The target is a bacterial mRNA interferase.

Target sequence: MKAGQGQVWRVNLDPTIGSEIRKTRPAVVVSPDELNAHLNTVVVVPLTSGRAYPFRIATKVQGKPGVAAVDQVRTIDKQRLVKRIKTLKAGELNPILDALVEMFSH

Starting minibinder sequence: MFELLSPENRQFAEQLVEFVRKVFGEKSAREARRLLERAIRAGLGPKIAAVGFLIFQKIKAEN

Backbone model:
Amino acid sequence: MKAGQGQVWRVNLDPTIGSEIRKTRPAVVVSPDELNAHLNTVVVVPLTSGRAYPFRIATKVQGKPGVAAVDQVRTIDKQRLVKRIKTLKAGELNPILDALVEMFSH
Amino acid sequence: MFELLSPENRQFAEQLVEFVRKVFGEKSAREARRLLERAIRAGLGPKIAAVGFLIFQKIKAEN
Repeated sequence: MKAGQGQVWRVNLDPTIGSEIRKTRPAVVVSPDELNAHLNTVVVVPLTSGRAYPFRIATKVQGKPGVAAVDQVRTIDKQRLVKRIKTLKAGELNPILDALVEMFSH
Repeated sequence: MFELLSPENRQFAEQLVEFVRKVFGEKSAREARRLLERAIRAGLGPKIAAVGFLIFQKIKAEN
């Protein structure tokens, strides 16, 4: 399946690619589509039910409140993408992208 | 120095540099590699996904 910036996917973050999938977790694809179309990896920000911390942006997925944990941004192989959930609107995505920029602006 | 990265981070870094070379040329690819390696020396290897995102945006803006 084709991954795009702003898409929320359930992803397999188990240590070994191709092992039995025990749990999936939601994450938003933040890598630009120019890279998504040509690389075997995407960059994702996990969505968690935890409290807001620095670089954790409030967001809502499947009607439930949560946070985009920008401090946990990571590269994953596209094989870890399990199921697309939704695509964030620009008003939801842009604060996450802005937080990524700010995290490394010093 | 990309060998110091986790497998997925290394794959990302290598493919990012090669994509930049293909699209923006050798000079831009050397810049991308240089910036990624600087980040790794500074201890940002575990966050190379975020660093690579910023480097790509910088190089794209320059071209």

Every structure and binding effect described here is a computational prediction, not a measurement.

## Step 1: Q15S

Q: Is the swap Q15S worth making in the binder?

A: Probably not; binding is predicted to fall. The binder's Gln15, in helix 1, rests against the target's Leu39 and Asn40 and hydrogen-bonds to the Asn40 backbone. The variant has no reliable modelled pose, but serine is probably too short to make that bond. The starting design remains the template, the best design so far, on which each new swap is made.

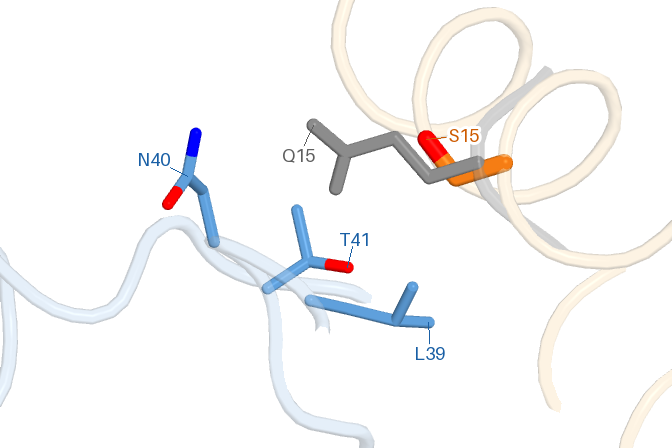
Q15S beside the target's Leu39, Asn40 and Thr41, with the old side chain gray, the new one orange and target residues blue. The close-ups each come from a single predicted structure, whose polar contacts are dashed; only those that persist from model to model count as bonds in the text.

## Step 2: A49L

Q: Compared with the template, does A49L improve binding?

A: No, predicted binding declines. The binder's Ala49, in helix 3, sits against the target's Val43, Arg74 and Thr75, all on strands. With leucine the binder cannot be placed with confidence, which suggests there is little room here.

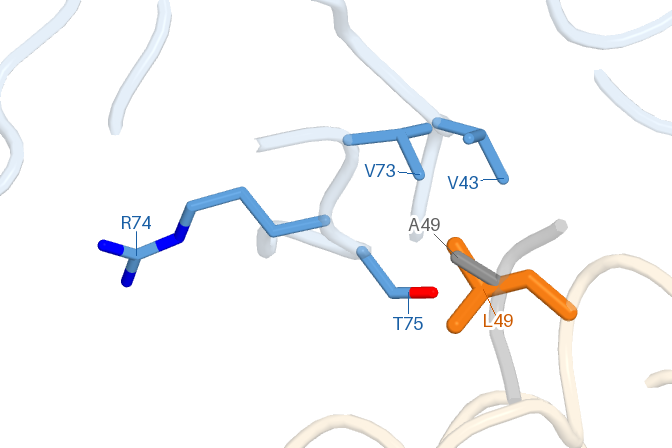
A49L with the target's Val43, Val73, Arg74 and Thr75.

## Step 3: Q15H and K47N

Q: Is Q15H with K47N affinity-enhancing, affinity-reducing or neutral?

A: Affinity-reducing, by prediction. The binder's loop residue Lys47 hydrogen-bonds to the backbone of the target's Asp71 and leans on its Phe104. Changing it along with Gln15 puts hydrogen bonds at both sites at risk, though the pose is uncertain and neither swap can be singled out.

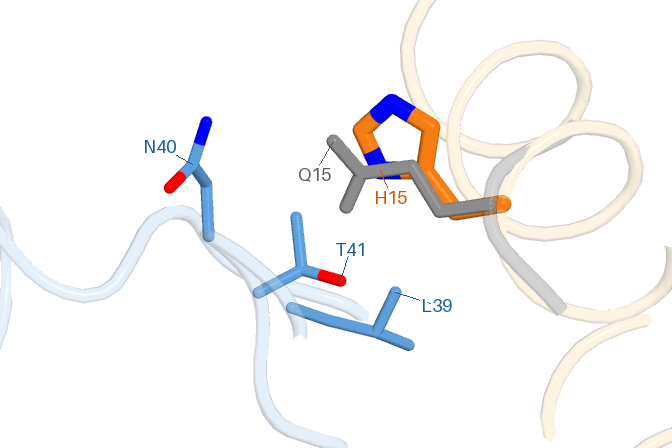
Q15H near the target's Leu39, Asn40 and Thr41.

## Step 4: N9L

Q: Does N9L retain less affinity than the template?

A: Yes, it is predicted to retain less. The binder's Asn9, in helix 1, hydrogen-bonds to the target's Thr75. A leucine side chain cannot do this, which may be why no dependable pose emerges.

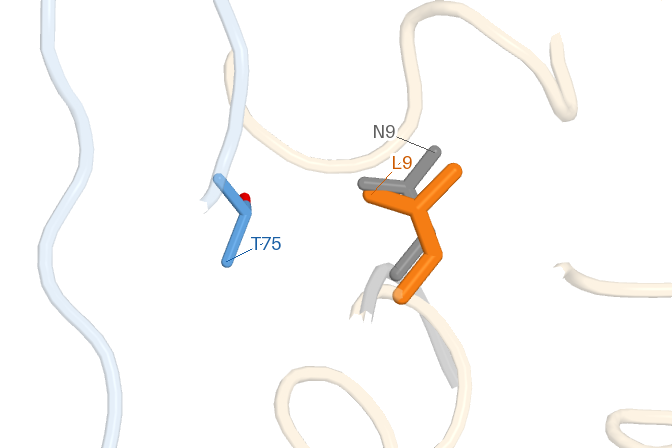
N9L beside the target's Thr75.

## Step 5: E8D and A49V

Q: Would E8D together with A49V be worthwhile?

A: Probably not; weaker binding is expected. The binder's Glu8, in helix 1, lies against the target's Ile76, Asp77 and Arg80, with a hydrogen bond to the Asp77 backbone and a salt bridge to Arg80. Aspartate keeps the charge with less reach, while valine adds bulk at binder position 49. Either could explain why the modelled complex becomes uncertain.

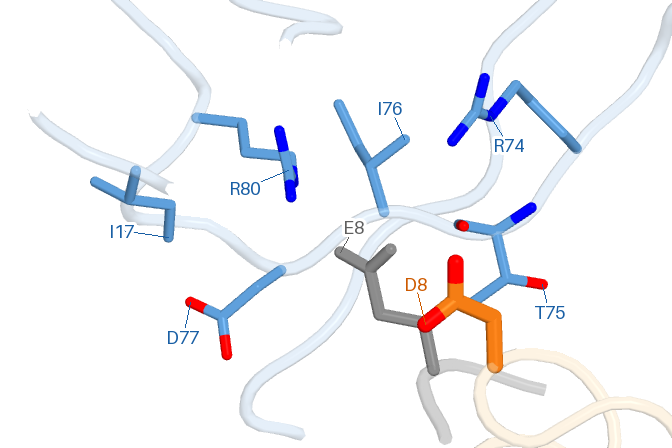
E8D with target residues including Ile76, Asp77 and Arg80.

## Step 6: V51I and Q57N

Q: Does the version with V51I and Q57N bind better than the template?

A: No, computed binding is on a par. In the binder's helix 3, Ile51 settles against the target's Phe104, which valine only grazes. Asn57 brushes the target's Pro32, whereas glutamine has no lasting contact. The binder's Glu8 also gains a salt bridge to the target's Arg74. These additions bring no clear benefit, so the template stays.

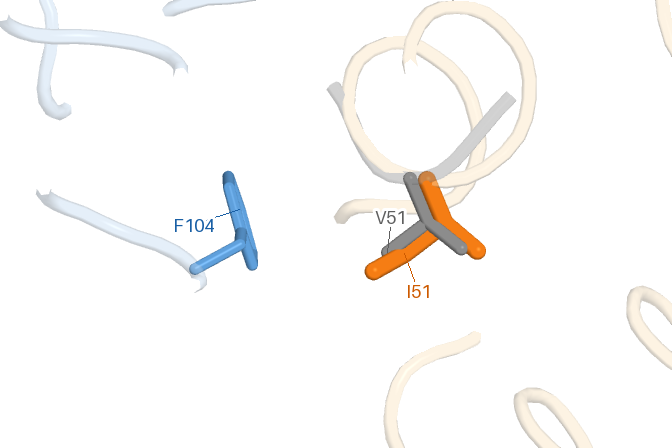
V51I beside the target's Phe104.

## Step 7: K60N

Q: Should K60N be classed as enhancing, reducing or neutral for affinity?

A: Reducing, as modelled. The binder's Lys60, in helix 3, forms a salt bridge with the target's Glu34. Uncharged asparagine leaves the pose in doubt, suggesting that the charge pair helps position this end of the helix.

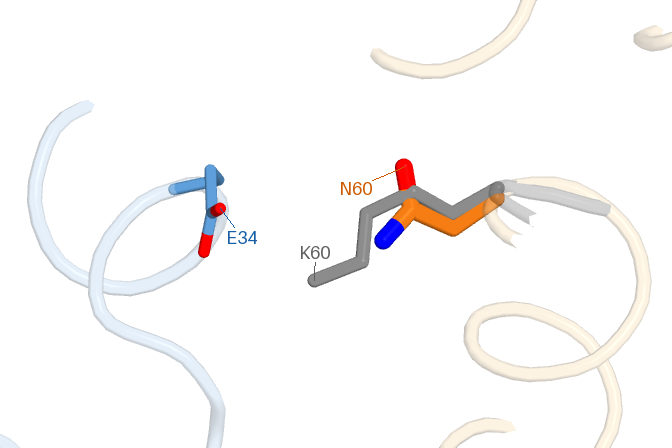
K60N beside the target's Glu34.

## Step 8: F12I and L44A

Q: Do F12I and L44A leave the binder with less affinity?

A: Yes, less is predicted. The binder's Phe12, in helix 1, covers the target's Leu39, Val43 and Thr75, while its loop residue Leu44 has no consistent contact. Losing the broad ring is a plausible cause, but the swaps come together and yield no trustworthy pose.

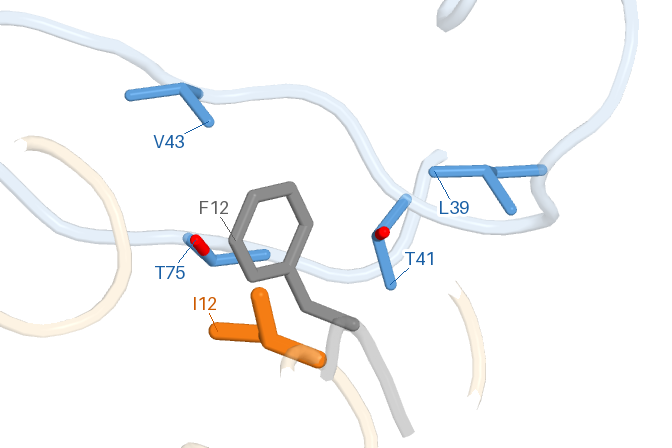
F12I with the target's Leu39, Thr41, Val43 and Thr75.

## Step 9: F12Y

Q: Is F12Y worth adopting?

A: Not for binding; essentially no change is expected. The binder's Tyr12 meets the target's Leu39, Val43 and Thr75 as phenylalanine does, and its Glu8 gains a salt bridge to the target's Arg74. The ring seems to be what counts, with the hydroxyl merely tolerated. The template keeps Phe12.

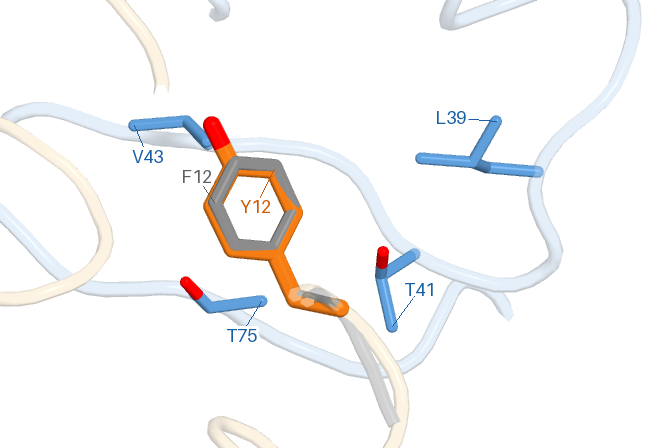
F12Y with the target's Leu39, Thr41, Val43 and Thr75.

## Step 10: E8K

Q: Does E8K improve on the template's binding?

A: No, modelled binding declines. The swap puts a positive charge where the binder's Glu8 pairs with the target's Arg80. Repulsion is a likely explanation, although the variant's pose is too uncertain to show it.

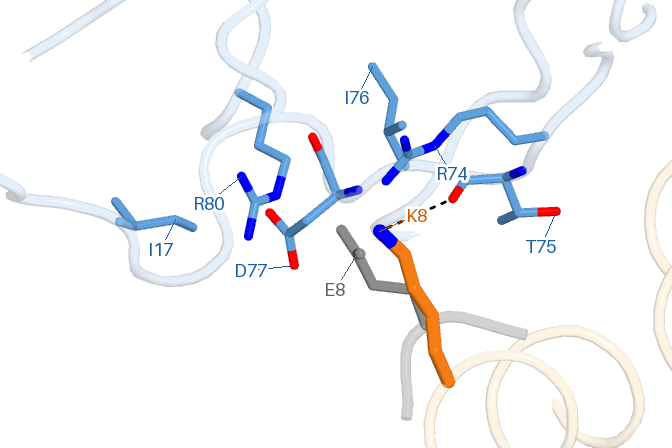
E8K with target residues including Arg74, Asp77 and Arg80.

## Step 11: A49V

Q: On its own, is A49V affinity-enhancing, affinity-reducing or neutral?

A: It is predicted to be affinity-reducing. Like leucine, valine gives no convincing pose, so the space against the target's Val43, Arg74 and Thr75 appears too tight for a branched side chain. This swap could account for step 5 by itself, leaving the effect of E8D unknown.

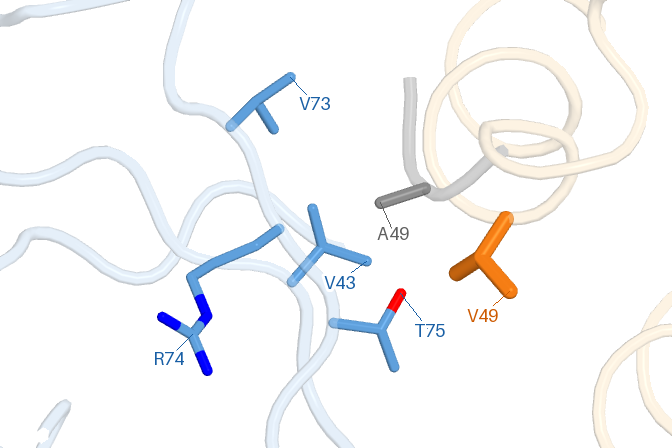
A49V with the target's Val43, Val73, Arg74 and Thr75.

## Step 12: A50Y and K60H

Q: Does A50Y with K60H hold less affinity than the template?

A: Yes, computed affinity is lower. The binder's Ala50, in helix 3, touches the target's Phe104, and tyrosine may crowd that spot. Histidine, mostly uncharged, is probably a poorer partner than lysine for the target's Glu34. The pose is unresolved, and either swap could be responsible.

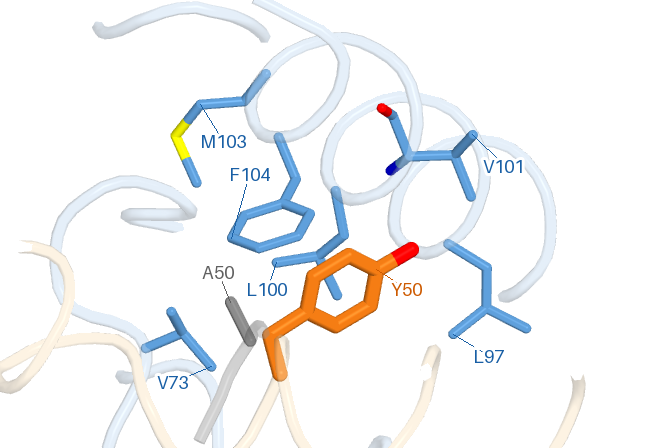
A50Y with target residues including Val73, Leu100 and Phe104.

## Step 13: G45K and A49G

Q: Is it worth combining G45K and A49G?

A: Probably, yes. A large gain in binding is predicted. Where the binder's Ala49 presses on the target's Val43, Arg74 and Thr75, Gly49 makes a backbone hydrogen bond to Thr75. The binder's Ala50 now reaches the target's Val73, while its Phe12 loses touch with the target's Val43.

Removing the methyl group plausibly lets helix 3 sit closer to the strands, which fits the results with valine and leucine. Binder loop position 45 has no stable contact before or after, but neither swap is tested alone, so the credit belongs to the pair. Both enter the template.

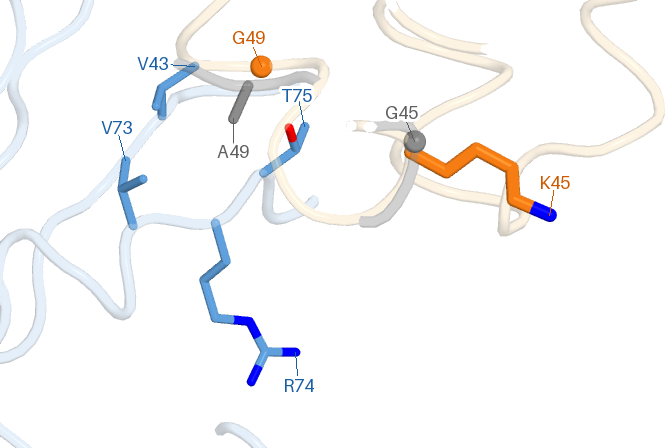
A49G and G45K, with the target's Val43, Val73, Arg74 and Thr75.

## Step 14: Q15S and F53W

Q: Against this new template, do Q15S and F53W improve binding?

A: No, predicted binding declines sharply. The binder's Ser15 still touches the target's Leu39 but loses Asn40 and its backbone hydrogen bond. In helix 3, Trp53 keeps phenylalanine's contact with the target's Pro32 and adds Leu97, Leu100 and Val101. That wider contact does not rescue the pair. Since Q15S is already unfavorable in step 1, tryptophan's own effect is unclear.

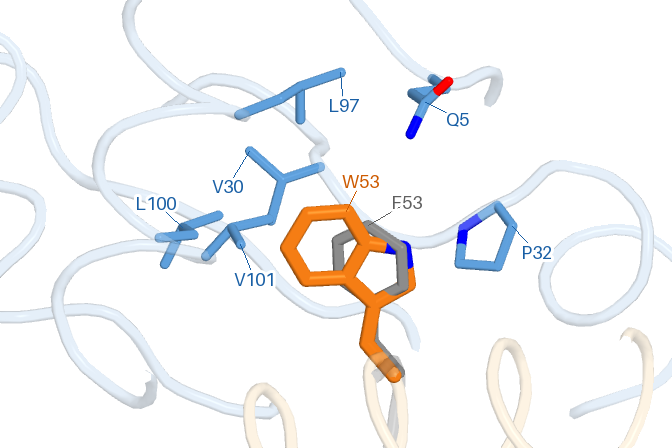
F53W with target residues including Pro32, Leu97, Leu100 and Val101.

## Step 15: F56D

Q: Does F56D count as affinity-enhancing, affinity-reducing or neutral?

A: Strongly affinity-reducing, in the prediction. The binder's Phe56, in helix 3, lies over the target's Pro32, Glu34 and Leu35. Aspartate probably gives up that hydrophobic cover and brings a negative charge near Glu34, and no credible pose results.

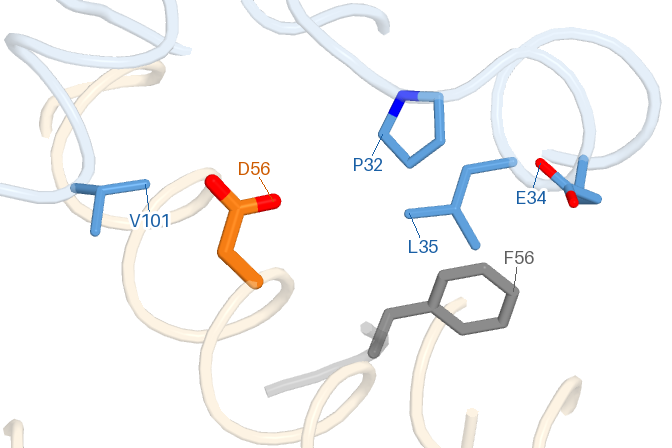
F56D laid onto the earlier design's pose, with the target's Pro32, Glu34, Leu35 and Val101.

## Step 16: S6D

Q: Does S6D retain less affinity than the template?

A: No, it is predicted to hold more. Binder position 6 lies in a loop, and neither serine nor aspartate keeps in contact with the target, so contacts do not explain the gain. Aspartate might stabilize the start of helix 1, but that is conjecture. S6D joins the template.

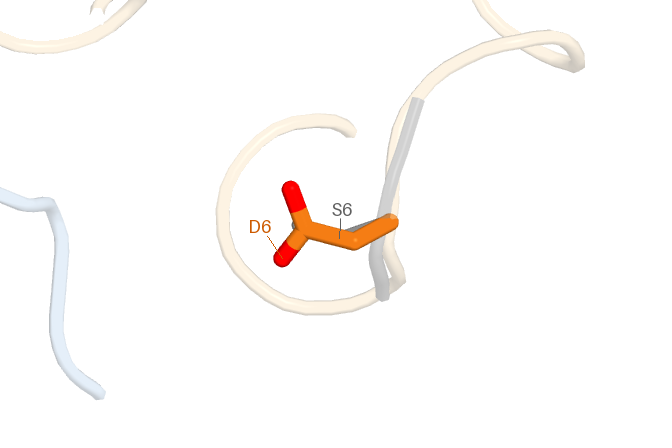
S6D, with no target residue close enough to be drawn.

## Step 17: Q15V and L44E

Q: Are Q15V and L44E worth making together?

A: Probably not; binding is expected to fall steeply. Like serine, Val15 in the binder keeps the target's Leu39 but loses the hydrogen bond to Asn40. The binder's Leu44 rests on the target's Phe104 in this template, whereas charged Glu44 only skims the ring. The binder's Gln11 also parts from the target's Thr41, and its Lys47 loses the bond to the target's Asp71. Both swaps may contribute.

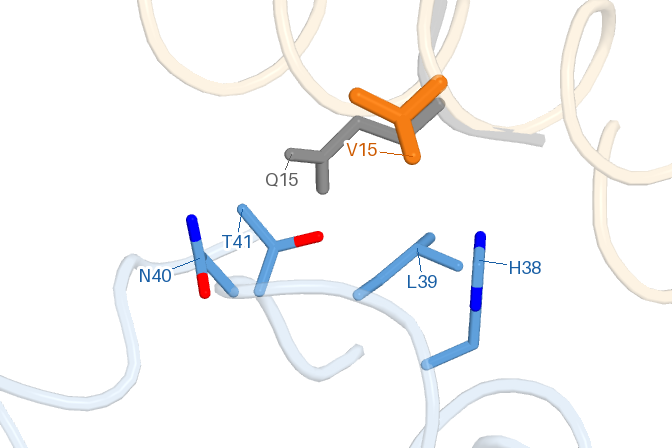
Q15V with the target's His38, Leu39, Asn40 and Thr41.

## Step 18: K27E

Q: Is binding any better with K27E than with the template?

A: No, it is predicted to be about the same. Binder position 27, in helix 2, has no persistent target contact with either side chain, which probably explains why reversing its charge matters little. The template keeps Lys27.

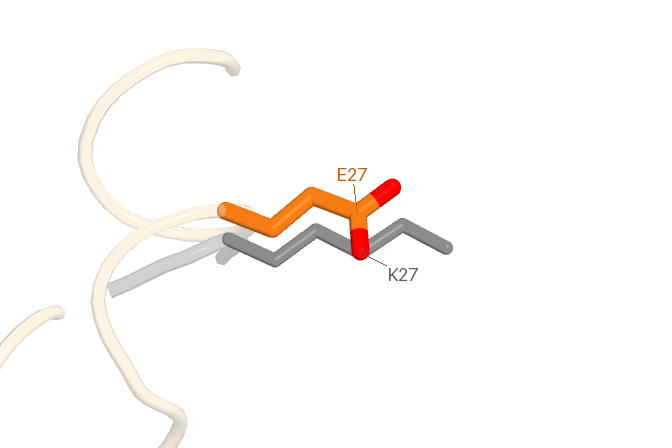
K27E, with no target residue near enough to show.

## Step 19: F53I

Q: Is F53I affinity-enhancing, affinity-reducing or neutral?

A: Affinity-enhancing, as computed. In this template the binder's Phe53 contacts the target's Val30, Ser31, Pro32, Val43 and Leu100. Isoleucine keeps all but Leu100, so the gain may come from a smaller hydrophobic side chain fitting more comfortably. The swap is kept.

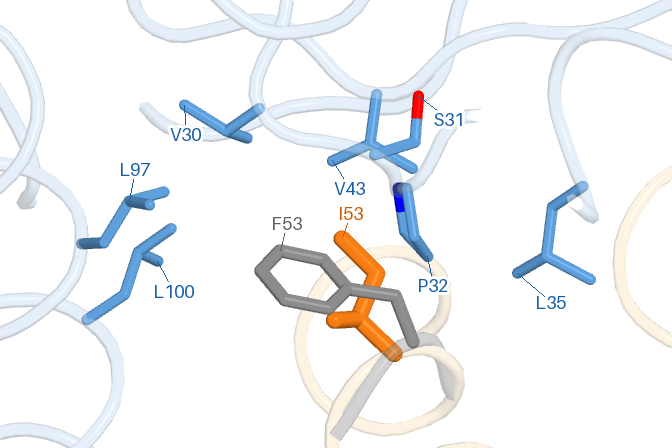
F53I with target residues including Val30, Ser31, Pro32, Val43 and Leu100.

## The resulting design

The best design carries S6D, G45K, A49G and F53I. Its interface is modelled with confidence, and it is predicted to bind far better than the start.

Final sequence: MFELLDPENRQFAEQLVEFVRKVFGEKSAREARRLLERAIRAGLKPKIGAVGILIFQKIKAEN

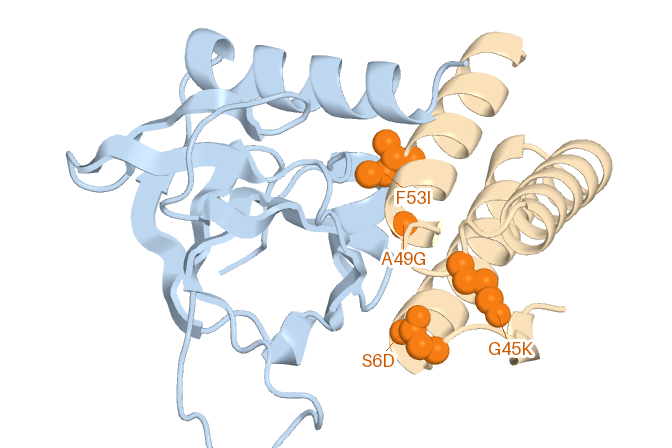
The final complex, with the target pale blue, the binder pale orange and side chains that differ from the start as orange spheres.

## What this target wants

The predictions favor an interface carried by the binder's helices 1 and 3. Helix 1 supplies polar partners: Glu8 for the target's Arg80, Asn9 for its Thr75 and Gln15 for its Asn40 backbone. Binder position 12 suits an aromatic ring, either phenylalanine or tyrosine.

On helix 3, they favor glycine at 49, tested together with Lys45, beside a small Ala50. The binder's Ile53 and Phe56 give hydrophobic cover around the target's Pro32, and its Lys60 pairs with the target's Glu34. In the binder's loops, Leu44 and Lys47 lie against the target's Phe104, while Asp6 helps without steady contact.

The predictions argue against bulk at binder position 49, a positive charge at 8, a negative charge at 56, and losing the hydrogen-bonding side chains at 9 and 15 or the charge at 60. Added contact alone is no guarantee of better predicted binding.